The binder covered a mostly helical surface of a TerB family tellurite resistance protein from Myxococcales: a nonpolar patch of leucine, alanine, valine and methionine, with charged side chains and loops around it.

Target sequence: MSNDNSLVDALAFLYVTFGQATDGTLTADEMRTLAEKLGKRAPELSLEQLGQVLRSTVTAYKGVGSREEKIERAQQHAAVLRDSVDEGMRQAIINDLSAIAAADGEVSDQEQAFIARTAQTLGVALPS

Starting minibinder, 89 residues: SSLEEILRLILLIALLLLVNYLIRNDDDDDDDDDDEDDEEEFEDFVDYVTDFVYNSLVESNPEAAKYKPELRKMVRKFLKKVIAELEAN

In silico complex, binder last:
């Protein structure tokens, strides 16, 4: 049985996988944007609590084998989010990923594909 | 207020950079973990994180240049605490 923090765990795994498993290294602007968005989605958590979540995320991420399996696991977490949060929050998640990818002005093909697949899982439209 | 929000962001960036480092540096290397150069690697990583965060700040706050030594001290203290907690749990 997982902890009641499963929503934050799902967000962390989704955002970390987006940053790690796409074919681009996150730039300074992208990393700053990721930190801003993740922190904004969990405003009630202290830095210590976020550290614990992110430590668990590292362990889980490394425990998944291939890059493709990591992306599949991220979509499982997206499905948990789909079933647990309202449409406004599901749209905010997609907007976050889009903002992270676009922070330095270029979105890679793998970033775009990840966002599109996540939007499909969440049942929301891609931002125009 | 806004100083507290900026500090939270700085340290969250530092935390995410540590996450990135832990994920990427375990992928292709040997399983041997008895390296005596760990202290130098840690100080180099602190420098990397400090420069990363500083560069993010200086675009918005050019006066941040005079606070870089204080920023490094804060980053180092935070990362040392987080790493110690990882090793304990």
């Amino acid at each position: 049985m997982s902890n009641d923090n499963s929503l934050v765990d799902a967000l962390a795994f989704l955002y970390v996988t987006f940053g790690q498993a796409t074919d681009g290294t996150l730039t300074a602007d992208e990393m700053r944007t990721l930190a801003e968005k993740l922190g904004k989605r969990a405003p009630e958590l202290s830095l210590e609590q976020l550290g614990q979540v992110l430590r668990s995320t590292v362990t889980a991420y490394k425990g998944v084998g291939s890059r493709e399996e990591k992306i599949e696991r991220a979509q499982q977490h997206a499905a948990v989010l789909r079933d647990s949060v309202d449409e406004g929050m599901r749209q905010a998640i997609i907007n976050d990923l889009s903002a992270i990818a676009a922070a330095d002005g270029e979105v890679s093909d793998q970033e775009q594909a990840f966002i599109a697949r996540t939007a499909q899982t969440l049942g929301v439209a891609l931002p125009s | 207020s806004s100083l507290e929000e900026i500090l939270r962001l700085i340290l969250l960036i530092a935390l995410l950079l540590l996450v990135n480092y832990l994920i990427r540096n375990d992928d292709d290397d040997d399983d041997d973990d008895d390296d005596e150069d760990d202290e130098e690697e840690f100080e180099d990583f602190v420098d990397y994180v400090t420069d990363f965060v500083y560069n993010s700040l200086v675009e918005s706050n050019p006066e941040a240049a005079k606070y870089k030594p204080e920023l490094r001290k804060m980053v180092r203290k935070f990362l040392k605490k987080v790493i110690a907690e990882l090793e304990a749990n």

Helix 1 of the binder supplied most of the starting interface. Its L12, L15, L16 and V19 lay on a patch that included target M31, A35, L50 and L54, while its R8, N20 and R24 made hydrogen bonds. Binder F52, on helix 2, rested against target A28 and M31, and binder L86, on helix 3, against target R55.

All structures and outcomes here were predicted by a model, and no binding was measured. Each trial was built on, and compared with, the best design up to that point, called the parent.

Trial 1 made L9->F/S56->I, and the variant was predicted to bind the target better. On helix 1, F9 covered target A35 and E36 as the leucine had. On helix 2, S56 had only grazed target R32, whereas I56 packed against it, and binder E59 gained a salt bridge to the same arginine. Binder I23 lost target V58. The added nonpolar surface and the ion pair plausibly helped, though neither change was tested alone. Both were carried forward.

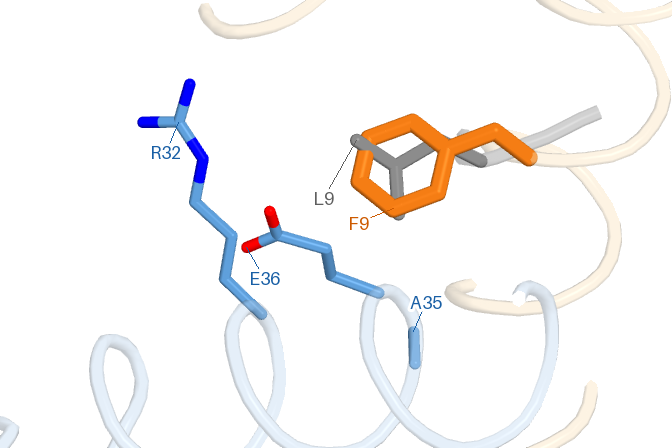
Binder L9->F is shown near target R32, A35 and E36, with the old side chain in gray, the new in orange and target residues in blue. In every panel, a dashed line is a polar contact in that particular model; the text counts only contacts that most of the models share.

With L12->Y/V82->L in trial 2, computed binding came out far weaker than for the parent. Binder L12 had sat between target A35 and L50, and binder V82, on helix 3, against target R55. The variant could not be placed reliably, so its contacts were unknown. A bulky ring with a hydroxyl may have suited the nonpolar site poorly, but V82->L could also have contributed. The parent was kept.

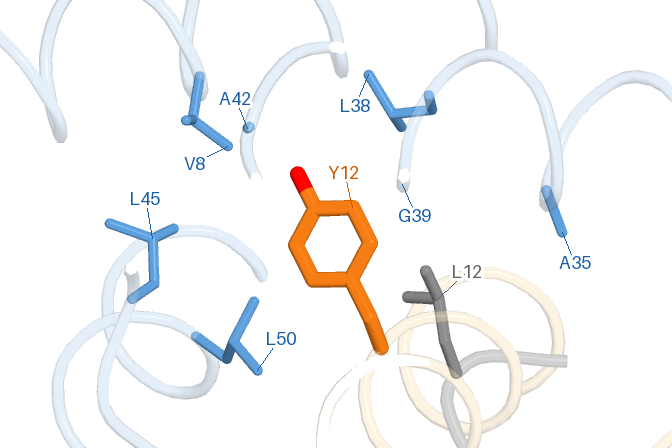
Binder L12->Y is shown among target A35, L38, G39 and L50.

With L86->F in place in trial 3, the binder appeared in the model to outbind the parent. This helix 3 position leaned on target R55 both before and after. An aromatic face can stack on an arginine's flat, charged end in a way leucine cannot, which may explain a gain made with the same partner. F86 was carried forward.

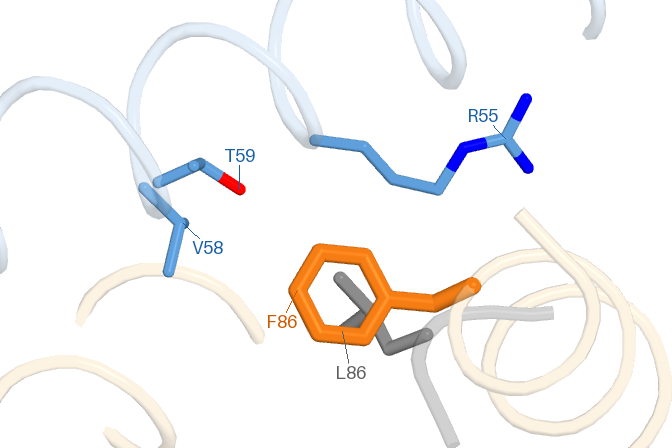
Binder L86->F is shown beside target R55, V58 and T59.

The F52->L variant of trial 4 was predicted to bind worse. From helix 2, the phenylalanine had spanned target A28 and M31, while the leucine reached only A28. Methionine packs well against aromatic rings, and losing that pairing with nothing in exchange was the likely cost. F52 stayed.

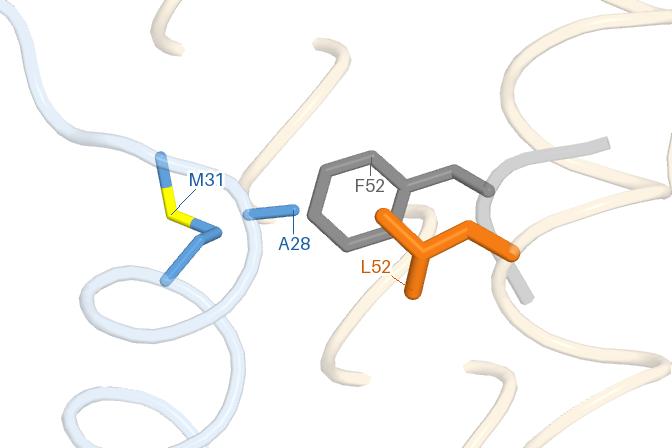
Binder F52->L is shown with target A28 and M31.

With D27->E/E85->L in trial 5, modelled binding came out about equal to the parent's. Binder D27, in a loop, had no lasting partner, and the longer glutamate merely brushed target Y61 and K70. Binder position 85 skimmed target R55 as either residue. A salt bridge formed between binder D26 and target K62 without evident benefit, and neither change was kept.

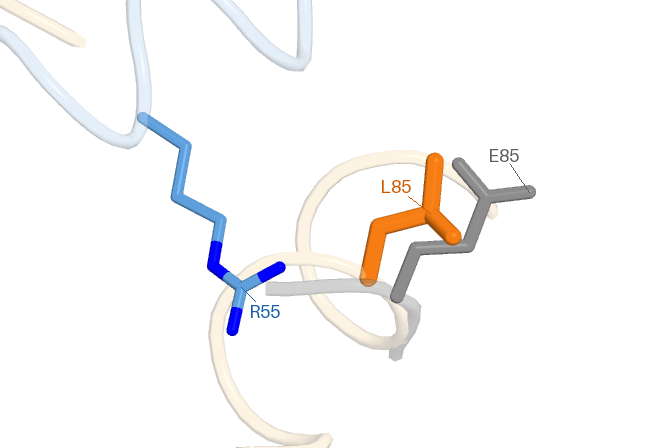
Binder E85->L is shown next to target R55.

With N89->Q in trial 6, the binder was predicted to match the parent. The asparagine at the binder's C-terminus had made no consistent contact, and glutamine only just reached target R55. Binder R24 gained a hydrogen bond to the backbone of target G24. So light a touch from a chain end probably offered little, and the change was left out.

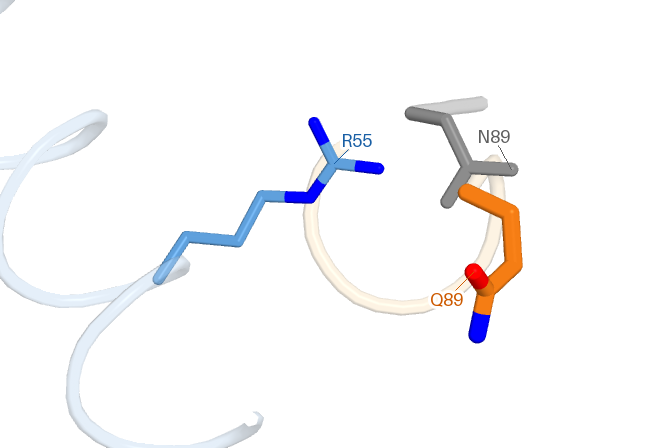
Binder N89->Q is shown near target R55.

Trial 7 made L11->M, and the variant was expected to bind about equally well. Both side chains lay against target L47, suggesting that this helix 1 position accepted either of two similarly sized nonpolar residues. Binder N20 picked up target M31, and binder R24 bonded to the backbone of target G24, with no net advantage. L11 was retained.

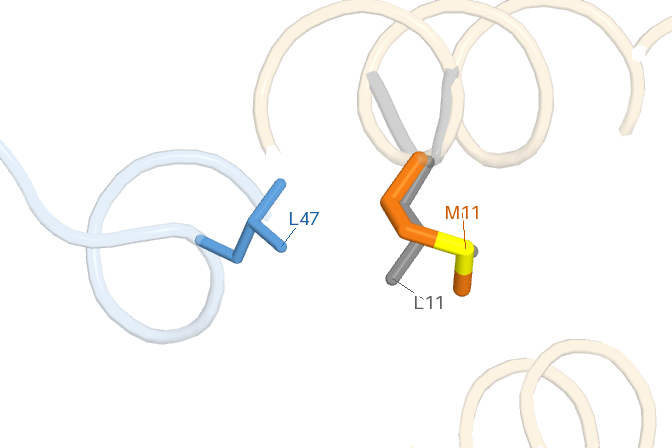
Binder L11->M is shown against target L47.

With I13->L/V19->Y/R24->L in trial 8, predicted binding came out far weaker. On the parent's helix 1, I13 had touched target A35, V19 had nestled among target V16, L54 and V58, and R24 had just reached target T25. The model found no dependable arrangement for the variant. Crowding by a tyrosine in a valine's space was one plausible cause, but the three changes could not be separated, and all were dropped.

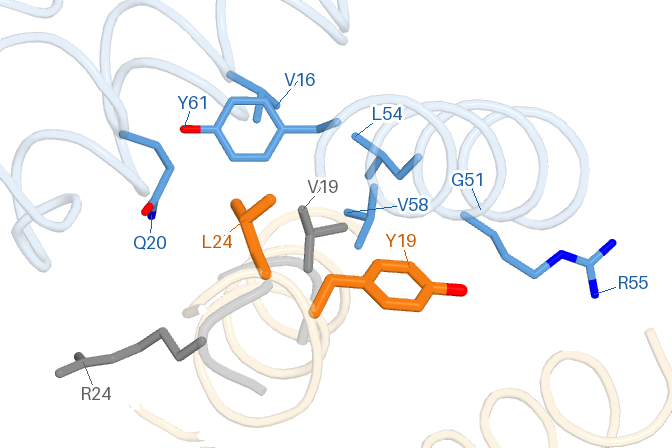
Binder V19->Y/R24->L is shown with target V16, Q20, L54, V58 and Y61.

With L15->F/F86->Y in place in trial 9, the modelled binder fell far short of the parent. Binder L15 had covered target L50, G51 and L54, and F15 traded G51 for V53. Binder Y86 kept target R55 and added L54 and V58. Binder L18, L22 and F78 found new contacts too, but L12 came off target A35 and L50, and R8 lost its hydrogen bond to the backbone of target L45. The pattern suggested that helix 1 had shifted, perhaps because a ring fitted poorly over the glycine. The new contacts did not compensate, and the parent stood.

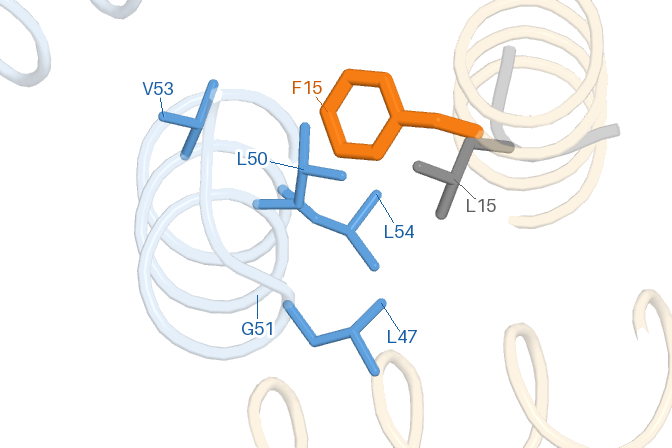
Binder L15->F is shown by target L50, G51, V53 and L54.

The L12->F/L17->K/E59->Q variant of trial 10 was predicted to bind far worse. Binder F12 kept target A35 and L50 and also reached L38 and L54, which could have meant crowding more than a better fit. Binder K17 still lay on target M31, but brought a charge to a nonpolar contact. Binder Q59 gave up the salt bridge with target R32 and only grazed that residue and D29. The loss could not be assigned to one change, and none was kept.

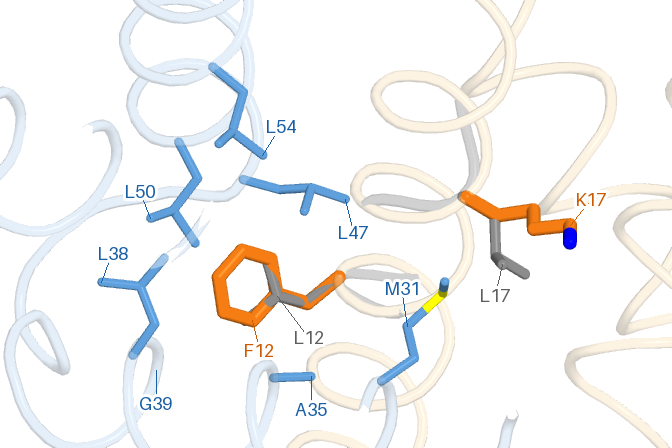
Binder L12->F/L17->K is shown among target M31, A35, L38, L50 and L54.

With N25->Q/F52->I/I56->W in trial 11, computed binding came out weaker than for the parent. Binder position 25 lost a faint touch on target K62. Binder I52 held target A28 but not M31, as leucine had in trial 4, although binder N20 now met M31. Binder W56 stayed on target R32, while E59 lost its salt bridge there. Removing the ring at 52 probably accounted for some of the decline. The parent was unchanged.

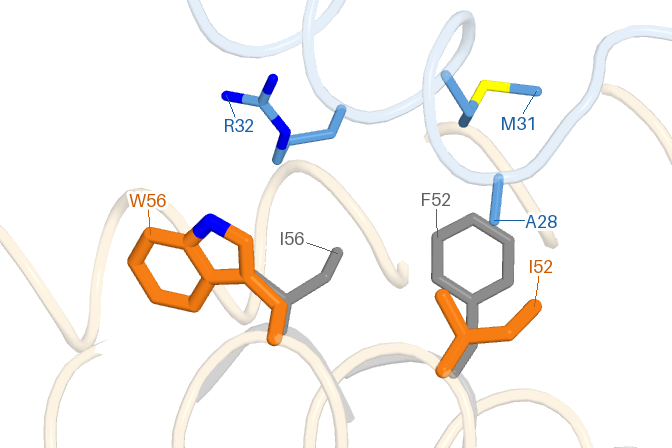
Binder F52->I/I56->W is shown beside target A28, M31 and R32.

With I23->W in trial 12, the binder was predicted to underperform the parent by a wide margin. Binder I23, late in helix 1, had fitted against target Q20 and Y61. No trustworthy complex emerged for the variant, leaving no new contacts to inspect. This change was made alone, and the simplest inference was that tryptophan was too large for the site. I23 stayed.

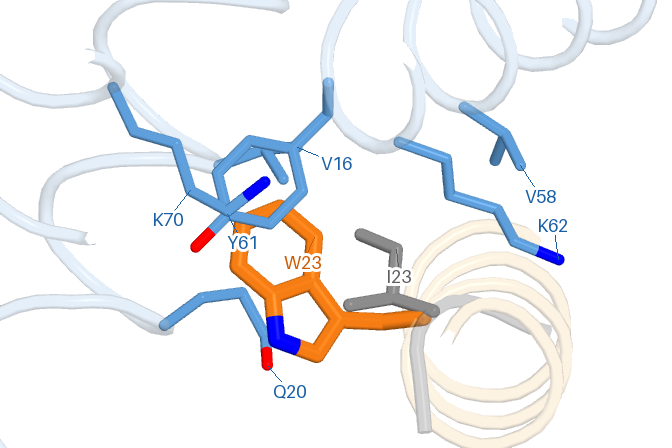
Binder I23->W, laid onto the parent's pose, is shown with target Q20, V58, Y61 and K62.

Trial 13 made L15->V/L16->F/E59->I, and the variant was expected to bind far worse. The two binder leucines had been central, L15 on target L50, G51 and L54, and L16 on target M31, L34, A35 and L54. Binder E59 had paired with target R32. The variant's position on the target was uncertain. Shortening one leucine while enlarging its neighbour may have spoiled the fit of helix 1, though no change was isolated. All were discarded.

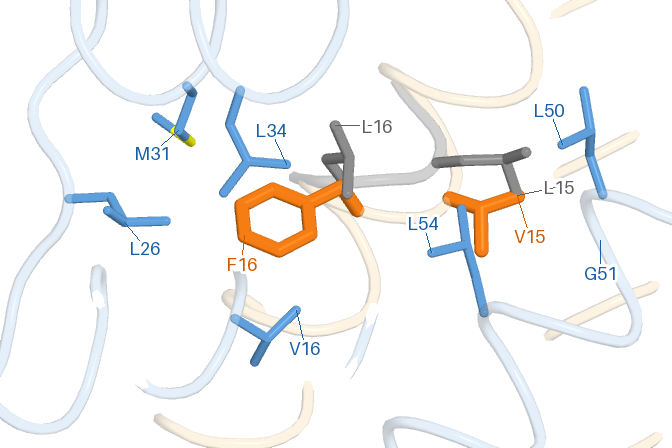
Binder L15->V/L16->F is shown among target M31, L34, L50, G51 and L54.

With R24->Q in trial 14, modelled binding came out level with the parent's. Binder R24 had been in marginal contact with target T25, whereas Q24 made a hydrogen bond to the backbone of target G24. Binder R8 also bonded to the backbone of target G39. Such bonds often just replace ones to water, which may be why they added little. R24 was retained.

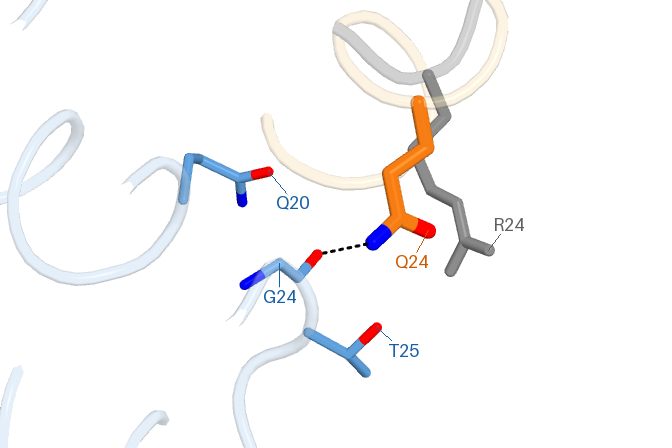
Binder R24->Q is shown near target Q20, G24 and T25.

With E59->Y in place in trial 15, the binder appeared in the prediction to match the parent. The salt bridge to target R32 disappeared and Y59 found no stable partner, while binder I23 regained target V58. The ion pair therefore seemed dispensable, making its loss an unlikely main cause of the declines in trials 10, 11 and 13. E59 stayed.

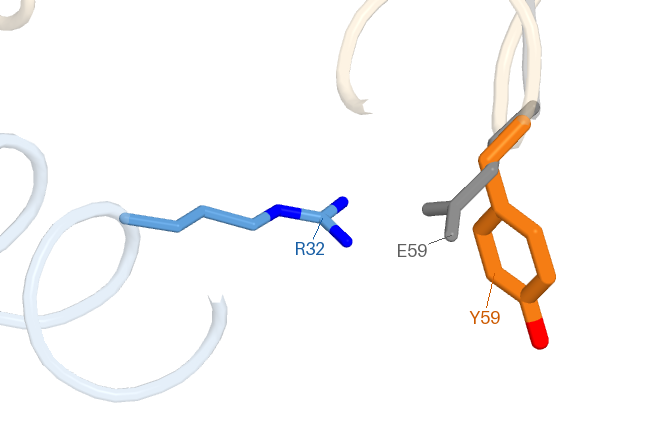
Binder E59->Y is shown with target R32.

The L17->Y/D30->L/V82->E variant of trial 16 was predicted to bind better. Binder Y17 lay on target M31 as the leucine had, and loop position 30 had no regular target contact in either form. Binder V82 had lacked a partner in this parent, but E82 formed a salt bridge with target R55, and binder E85 settled against the same arginine. Binder F52 exchanged target M31 for R32. The charge pair and a new ring on the methionine were both plausible contributors, though neither was tested alone. All three changes were kept.

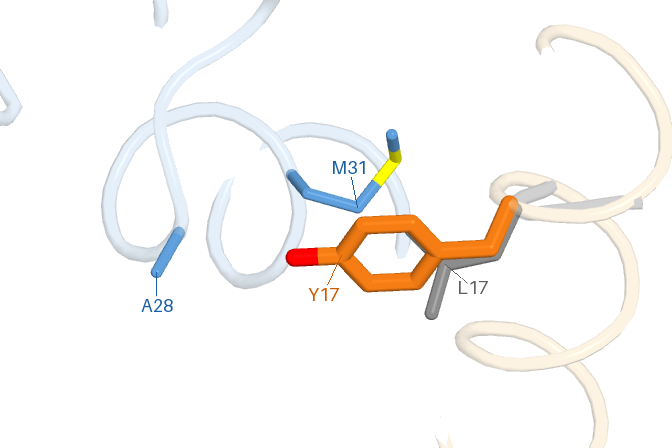
Binder L17->Y is shown beside target A28 and M31.

That variant was the best design overall. It carried L9->F/L17->Y/D30->L/S56->I/V82->E/L86->F, had a confidently modelled interface, and was predicted to bind far better than the start.

Final sequence: SSLEEILRFILLIALLYLVNYLIRNDDDDLDDDDDEDDEEEFEDFVDYVTDFVYNILVESNPEAAKYKPELRKMVRKFLKKEIAEFEAN

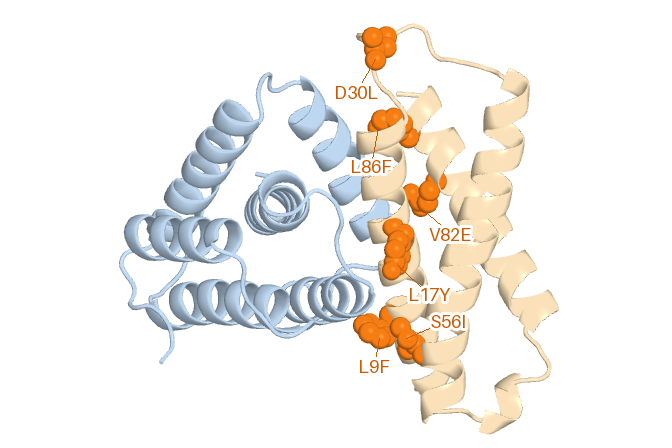
The whole final complex is shown with the target in pale blue, the binder in pale orange and side chains that differ from the start as orange spheres.

The predictions favored an aliphatic core on binder helix 1, with L12, L15, L16, V19 and I23 covering the target's patch around M31, A35, L50, L54 and V58. Binder R8 and N20 added hydrogen bonds but were never varied. Around that core, the clearest preferences were for phenylalanine over leucine at binder 52, by target A28, and at binder 86, on target R55. Aromatics at binder 9 and 17, isoleucine at 56 against target R32, and glutamate at 82 facing target R55 were favored only as parts of combined changes. Binder positions 11, 24, 27, 59, 85 and 89 tolerated the replacements tried, without gain.

The predictions argued most strongly against rings in the core. Every variant with an aromatic at binder 12, 15, 16, 19 or 23 was computed to bind far worse, even when it gained contacts, although only at 23 was that change tested alone.